# Side-chain changes in a nanobody against a Heliorestis nuclease domain

The target was the Phage-Barnase-EndoU-ColicinE5/D-RelE like nuclease 3 domain-containing protein from Heliorestis.

Target sequence: MKKRIFDPSSRDIQIVGELDLEKVKSLVGVQFPEATVYIYPGAIKHIKKKHADIFETHYFFIPEIIVAPDYIGKNPKEPASIELYKRLNPTLLVAVKLSPKGYLHLSSFYDLDNAEHKIQKRLRTGRIVPYK

Starting nanobody, numbered sequentially: QVQLVESGGGLVQPGGSLRLSCAASGIIFSAHNAGWYRQAPGKQRELVARSFRSGGTYYADSVKGRFTISRDNDKSTVYLQMNSLKPEDTAVYYCNIDEIDDWTGRVRESWGQGTQVTVSS

Here is the predicted structure of the unmutated complex.
């Protein structure tokens, strides 16, 4: 079992999961140098500033979203970034980005407003695909 | 307890080559990520190349095709082969180990003291 313990109060860089690189490449055409996804203390601080309520109640879902999202897509504004969607009531979005340091890291975490409408639209436009 | 010792720096003409080595002790080297960073005067330290414990590699765009990172787990050593050197590559080069605790998922950085590379006519 590849579950990672994630401590939101730690000042350390932490592993939060591993991507299936073959599936990511197959579904969205992005090739990353390594599967491990990290979370930095600064990203936790940033997320808490913008999305405190959802973070405090749902942060422990982050490893599950990374390993087994329902949908995957590319960030249209960030070529080295992907978006992972999971229906956990609410629908949650995790963004993962390749840093200049060569590490994949969690860059965003939030609940998706009007999720069913946005998912249907993004599926129609090809921004996201089912994670199969 | 982790010690990292870089070697192989020096003065070289443009177009020349150097090979940097970093010997690690006090860790199980194969269990961790290793990398090379560099810092030129007045600039921030930047990644040059990384060798992941999984076997993958990553290079900064500015060195792709010219530099090659490799590792020898039996010798606990990471190397940086630097070819087609340019004056812009002049910097202190630092070895880095990212220690991974698989139980906690925590990562801690360790650094060497650096080795000077100077590319000049």
């Amino acid at each position: 079992m590849k579950k990672r313990i994630f401590d939101p109060s730690s000042r350390d860089i932490q592993i939060v999961g591993e991507l299936d690189l073959e599936k990511v490449k197959s579904l969205v055409g992005v090739q990353f140098p390594e599967a491990t996804v990290y979370i930095y203390p600064g990203a936790i601080k940033h997320i808490k500033k913008k999305h405190a309520d959802i973070f405090e109640t749902h942060y422990f879902f982050i490893p599950e979203i990374i390993v087994a999202p329902d949908y995957i897509g590319k960030n249209p504004k960030e070529p080295a970034s992907i978006e992972l969607y999971k229906r956990l009531n609410p629908t949650l979005l995790v963004a993962v980005k390749l840093s200049p340091k060569g590490y994949l890291h969690l860059s965003s975490f939030y609940d998706l407003d009007n999720a069913e409408h946005k998912i249907q639209k993004r599926l129609r436009t090809g921004r996201i695909v089912p994670y199969k | 307890q982790v010690q990292l010792v870089e070697s192989g720096g020096g003065l070289v003409q443009p177009g020349g080559s150097l090979r940097l080595s970093c010997a690690a002790s006090g860790i199980i080297f194969s269990a961790h990520n290793a990398g090379w960073y560099r810092q030129a005067p007045g600039k921030q330290r930047e990644l040059v190349a990384r060798s992941f414990r999984s076997g993958g590699t990553y290079y900064a765009d500015s060195v792709k095709g010219r530099f090659t990172i490799s590792r020898d787990n039996d010798k606990s050593t990471v190397y940086l082969q630097m070819n087609s050197l340019k004056p812009e590559d002049t910097a202190v080069y630092y070895c880095n180990i990212d220690e991974i605790d698989d139980w906690t998922g925590r990562v801690r950085e360790s650094w060497g003291q650096g080795t000077q590379v100077t590319v000049s006519s």

All structures and binding changes described here were computed, and none was measured.

## 1. W103R and G105L

In the binder's CDR3, Trp103 had no steady target contact, while Gly105 formed a backbone hydrogen bond with target Ile15. With W103R and G105L in place, the binder was predicted to outperform the starting design, and both were kept. Arg103 also lacked steady contact, but Leu105 retained the bond and packed against target Arg4, Ile5 and Ile15. This added nonpolar contact was the likelier benefit, although neither change was tested alone.

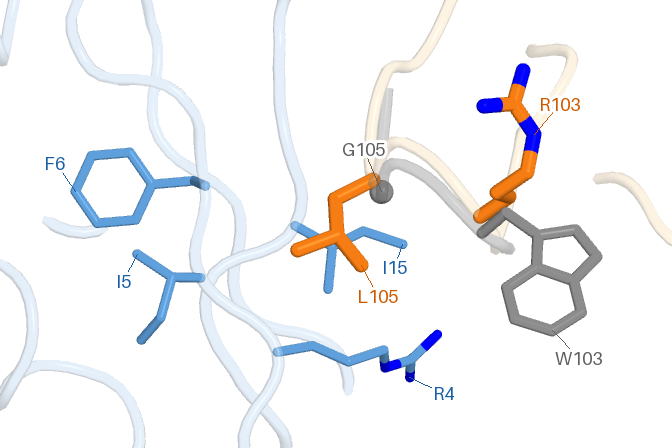
G105L and W103R with target Arg4, Ile5, Phe6 and Ile15, showing old side chains in gray, new ones in orange and target residues in blue. Dashes in these pictures mark polar contacts in a single prediction; a bond that most other predictions lack is treated as absent in the text.

## 2. R50L and F52W

In CDR2, Arg50 hydrogen-bonded to target Tyr103 and the Lys101 backbone, and Phe52 lay against target Pro33, Glu34 and Tyr103. The R50L/F52W variant's predicted affinity decreased sharply. Leu50 touched target Gly102 and Tyr103 without hydrogen bonding, Trp52 lost Tyr103, and binder Tyr58 lost target Lys101. The larger ring may have fitted this surface poorly.

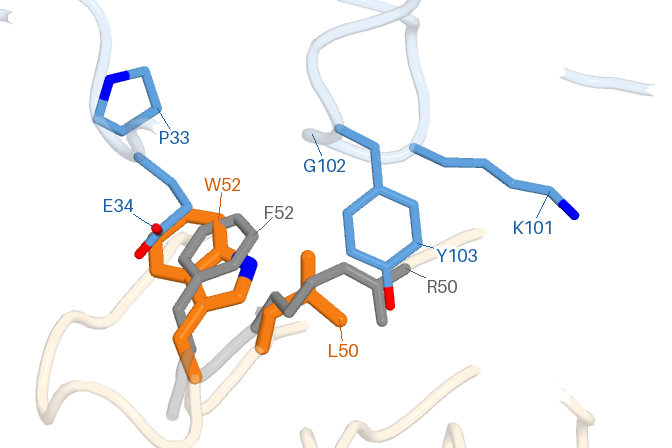
F52W and R50L with target Pro33, Glu34, Lys101, Gly102 and Tyr103.

## 3. R50V and S54I

R50V again replaced the arginine bonded to target Lys101 and Tyr103, while S54I replaced a CDR2 serine hydrogen-bonded to target Glu34. Affinity probably sank far below that of the best design so far. The complex could not be modelled reliably, so any explanation was tentative, but isoleucine offers a carboxylate no hydrogen bond.

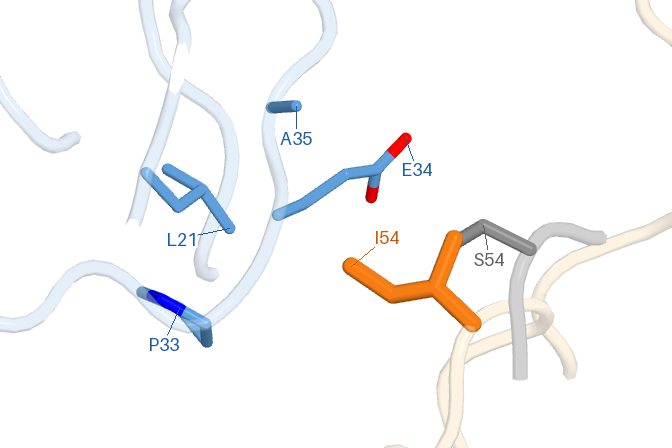
S54I with target Leu21, Pro33, Glu34 and Ala35.

## 4. R50S and D98S

Arg50 and CDR3 Asp98 both packed against target Tyr103 and hydrogen-bonded to it. With R50S and D98S in place, the binder was predicted to underperform the best design so far by a wide margin. Ser50 only grazed target Lys101, and Ser98 only grazed Tyr103. Shortening both side chains probably left the tyrosine poorly supported, despite new CDR3 contacts with target Phe6, Gln14 and Ile15.

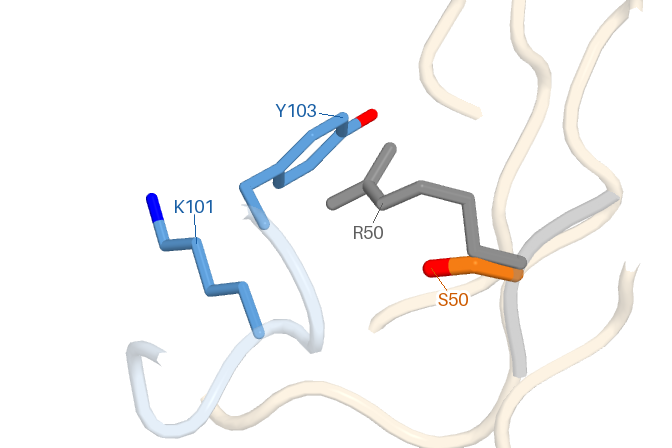
R50S with target Lys101 and Tyr103.

## 5. R53G and D98G

R53G removed a CDR2 side chain that brushed target Ile15, and D98G removed one bonded to target Tyr103. Computed affinity fell steeply. Neither glycine held a target contact, and binder Leu105 lost target Ile5. The flexibility of glycine may also have loosened the loops.

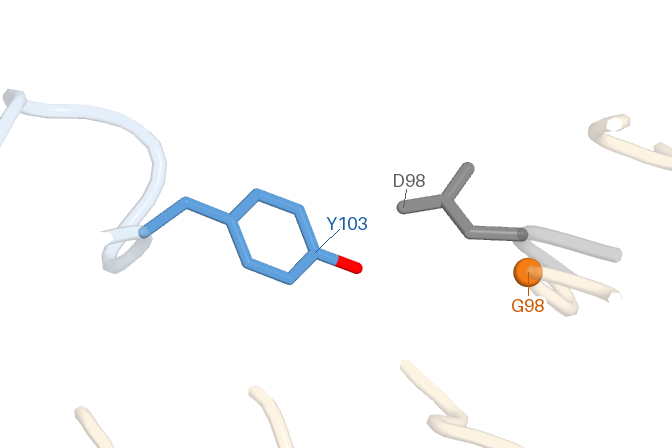
D98G with target Tyr103.

## 6. R50N and D101N

R50N altered the residue bridging target Lys101 and Tyr103, and D101N neutralized a CDR3 residue without steady target contact. This variant's affinity probably rose above that of the best design so far, and both changes were carried forward. Asn50 kept only the bond to the Lys101 backbone, and Asn101 remained uninvolved. Binder Tyr37, Phe52 and Tyr58 gained packing against target Lys101, Gly102 and Pro100, respectively, suggesting that the compact amide let this target loop settle closer.

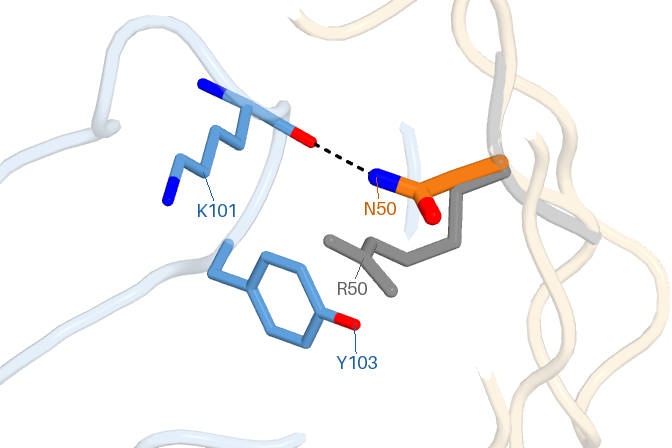
R50N with target Lys101 and Tyr103.

## 7. F52M and V107W

Phe52 rested on target Pro33, Glu34, Gly102 and Tyr103. CDR3 Val107 formed a backbone bond with target Ile13 and packed against it and Tyr38. With F52M and V107W, the binder was predicted to fall well short of the best design so far. No dependable binding arrangement emerged, so the loss of a flat ring could not be distinguished from crowding by tryptophan.

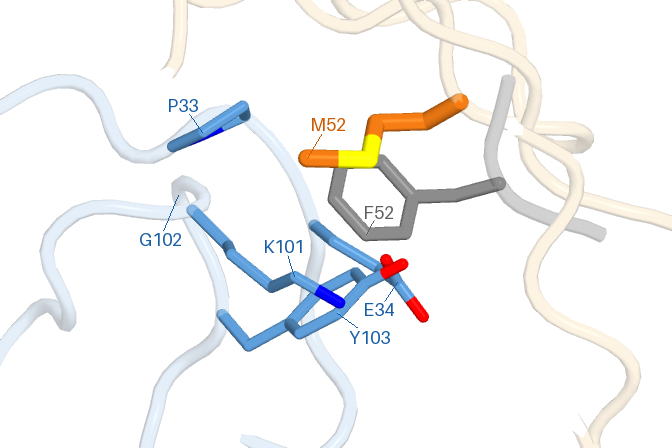
F52M with target Pro33, Glu34, Lys101, Gly102 and Tyr103.

## 8. L105T and R106K

Leu105 packed against target Arg4 and Ile5, and its CDR3 neighbor Arg106 formed salt bridges with target Asp7 and Asp12. The L105T/R106K variant's predicted affinity decreased greatly. Thr105 kept the backbone bond, touched target Arg4, Phe6 and Ile15, and hydrogen-bonded to Gln14, but lost Ile5. Lys106 retained only the Asp12 bridge. The smaller, polar threonine may have covered this nonpolar patch less well.

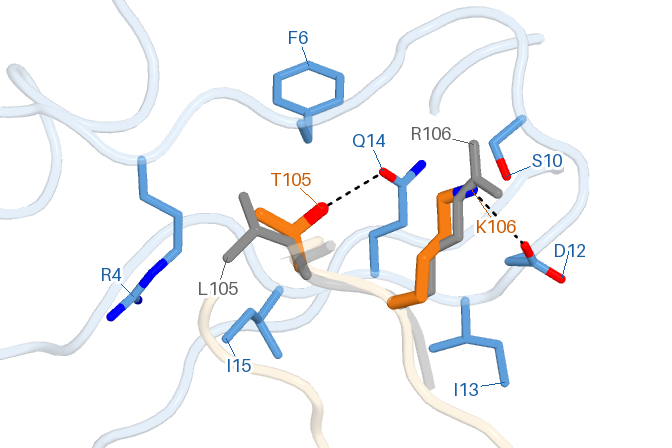
L105T and R106K with target Arg4, Phe6, Ser10 and Asp12 through Ile15.

## 9. Y58F and D98V

CDR2 Tyr58 lay against target Pro33, Pro100, Lys101 and Gly102, while Asp98 bonded to target Tyr103. Affinity with Y58F and D98V probably rose above that of the best design so far, and both were retained. Phe58 preserved the ring's contacts. Val98 hardly reached Tyr103, but binder Asn33 now packed against that tyrosine and hydrogen-bonded to it. Removing a hydroxyl and a charge may have lowered the cost of shedding water on binding.

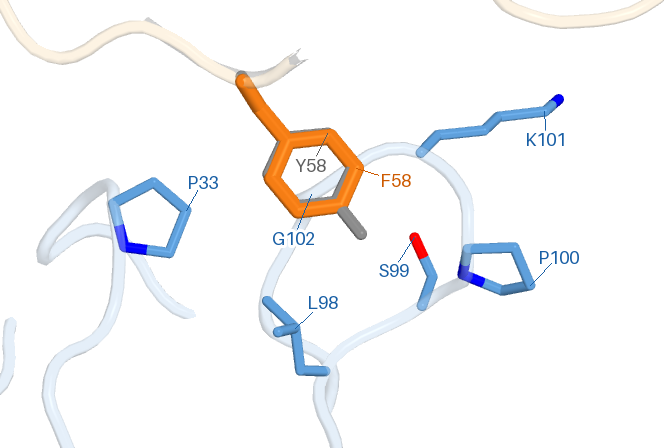
Y58F with target Pro33 and Leu98 through Gly102.

## 10. N50M and F52N

Asn50 bonded to the target Lys101 backbone, and Phe52 spanned target Pro33, Glu34, Gly102 and Tyr103. With N50M and F52N, the modelled binder badly underperformed the best design so far. Met50 took over much of the ring's packing, while Asn52 bonded to the Pro33 backbone. Binder Asn33 switched its bond from target Tyr103 to Glu34, and Ser54 lost its bond to Glu34. The rearranged contacts apparently substituted poorly for the original pair.

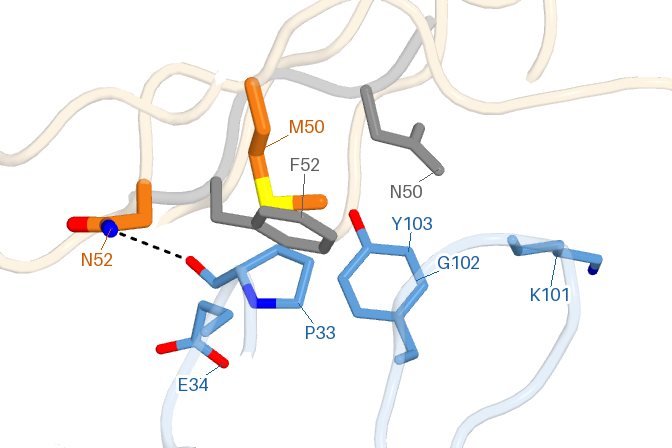
F52N and N50M with target Pro33, Glu34, Lys101, Gly102 and Tyr103.

## 11. I100W and L105Y

In CDR3, Ile100 touched target Ile15 and Tyr38, and Leu105 covered target Arg4, Ile5, Phe6 and Ile15. The I100W/L105Y variant's computed affinity dropped heavily. Trp100 lost Tyr38, and Tyr105 lost its packing against Phe6 and Ile15 while keeping the backbone bond. Rigid rings seemed to follow this surface less closely than branched aliphatic chains.

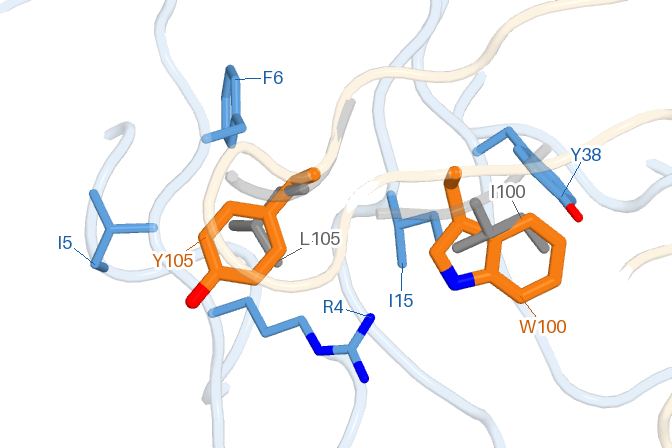
L105Y and I100W with target Arg4, Ile5, Phe6, Ile15 and Tyr38.

## 12. N50T and R106I

N50T replaced the amide bonded to target Lys101, and R106I replaced the charge paired with target Asp7 and Asp12. Affinity probably stayed level with the best design so far, and neither change was adopted. Thr50 packed against target Tyr103, and Ile106 against target Asp12 and Gln14. Packing may have offset the lost polar bonds, which therefore appeared dispensable.

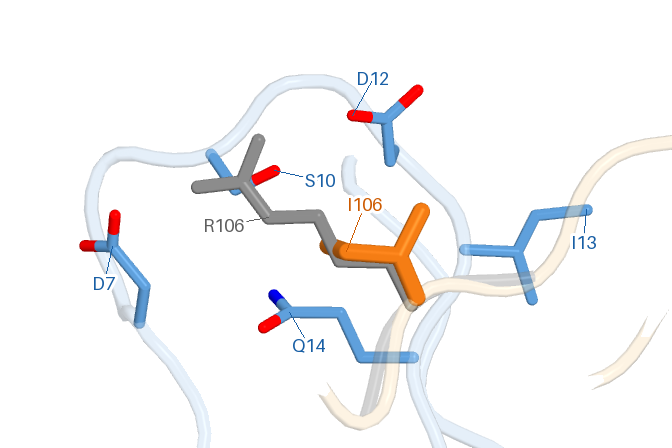
R106I with target Asp7, Ser10, Asp12, Ile13 and Gln14.

## 13. F58H and V107W

Phe58 touched target Pro33 and the Pro100–Gly102 loop, while Val107 packed against target Ile13, Gln14 and Tyr38. With F58H and V107W, the binder was predicted to underperform the best design so far. His58 hydrogen-bonded to the loop's backbone but lost Pro33, and Trp107 exchanged Gln14 for target Tyr103. Binder Asn33 lost its bonds to target Tyr38 and Tyr103, possibly because the tryptophan intruded.

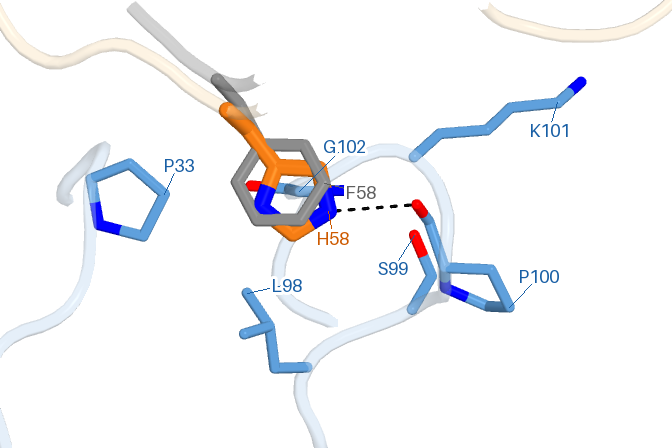
F58H with target Pro33 and Leu98 through Gly102.

## 14. G56S and R106K

CDR2 Gly56 lightly touched target Pro33, and Arg106 paired with target Asp7 and Asp12. The G56S/R106K variant's predicted affinity was roughly maintained, and the best design so far was left unchanged. Ser56 bonded to the Pro33 backbone, Lys106 bridged only to Asp12, and binder Arg53 lost a salt bridge to target Glu18. Tolerance of lysine here suggested that L105T was the costlier change in variant 8.

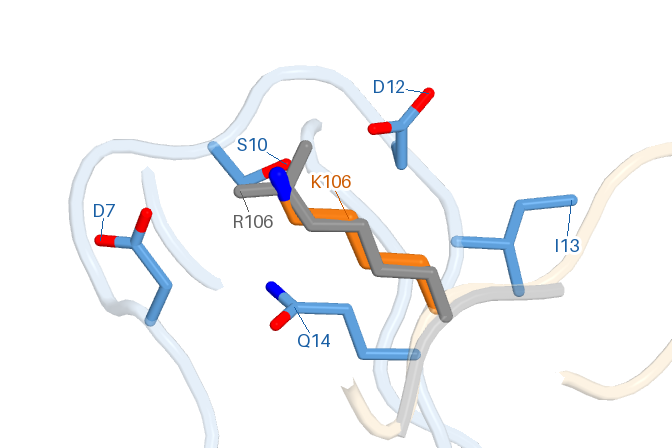
R106K with target Asp7, Ser10, Asp12, Ile13 and Gln14.

## 15. F58P and R106Q

F58P removed the ring lying on target Pro33 and Pro100–Gly102, and R106Q removed the charge facing target Asp7 and Asp12. Affinity probably sank far below that of the best design so far. Pro58 retained only Pro33, and Gln106 scarcely met the target. Because an uncharged residue had been tolerated at 106, the lost ring, or backbone distortion by proline, was the likelier cause.

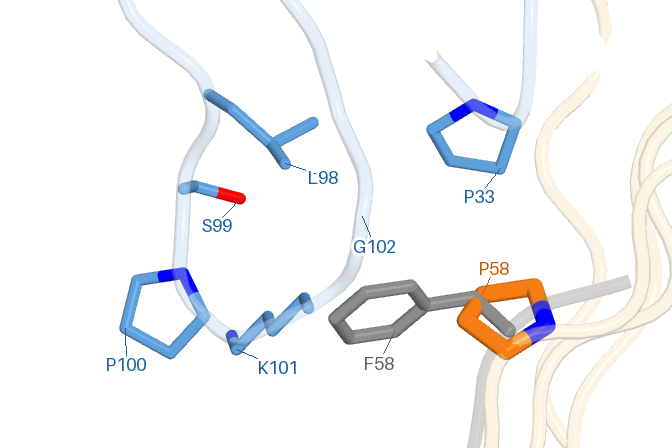
F58P with target Pro33 and Leu98 through Gly102.

## The best design and the target's preferences

Variant 9 was best overall, carrying R50N, Y58F, D98V, D101N, W103R and G105L. Its interface was modelled with confidence, and its predicted binding far exceeded that of the starting design.

Final sequence: QVQLVESGGGLVQPGGSLRLSCAASGIIFSAHNAGWYRQAPGKQRELVANSFRSGGTFYADSVKGRFTISRDNDKSTVYLQMNSLKPEDTAVYYCNIVEINDRTLRVRESWGQGTQVTVSS

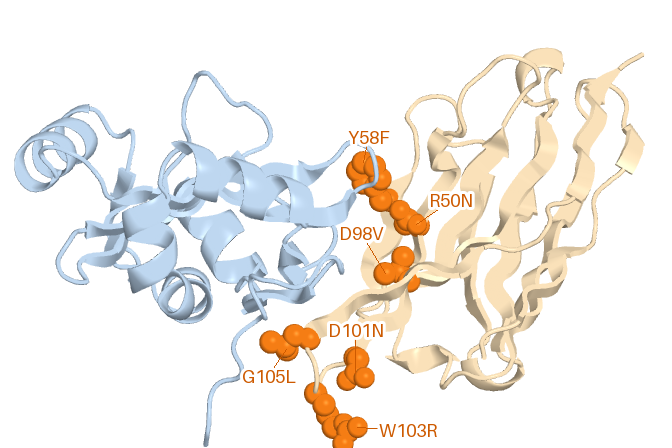
The final complex, with the target in pale blue, the binder in pale orange and side chains differing from the start as orange spheres.

Because changes came in pairs, individual preferences remained inferences. In CDR3, the predictions favored branched nonpolar residues: Leu105 over target Arg4–Phe6 and Ile15, with Ile100 and Val107 against target Tyr38. Backbone bonds from binder positions 105 and 107 held target Ile15 and Ile13. Position 106 tolerated lysine or isoleucine in place of arginine.

In CDR2, the predictions favored phenylalanine at 52 and 58 against target Pro33 and the Pro100–Tyr103 stretch, with a compact polar residue, preferably asparagine, at 50. Binder Asn33 hydrogen-bonded to target Tyr38 and Tyr103, Arg53 paired with target Glu18, and Ser54 bonded to target Glu34. Valine served at binder position 98 without a hydrogen bond.

The predictions argued against aromatic bulk at binder positions 100, 105 and 107, threonine at 105, serine or glycine at 98, and purely nonpolar residues at 50. They also favored leaving the phenyl rings at 52 and 58 intact, even when a replacement offered new hydrogen bonds.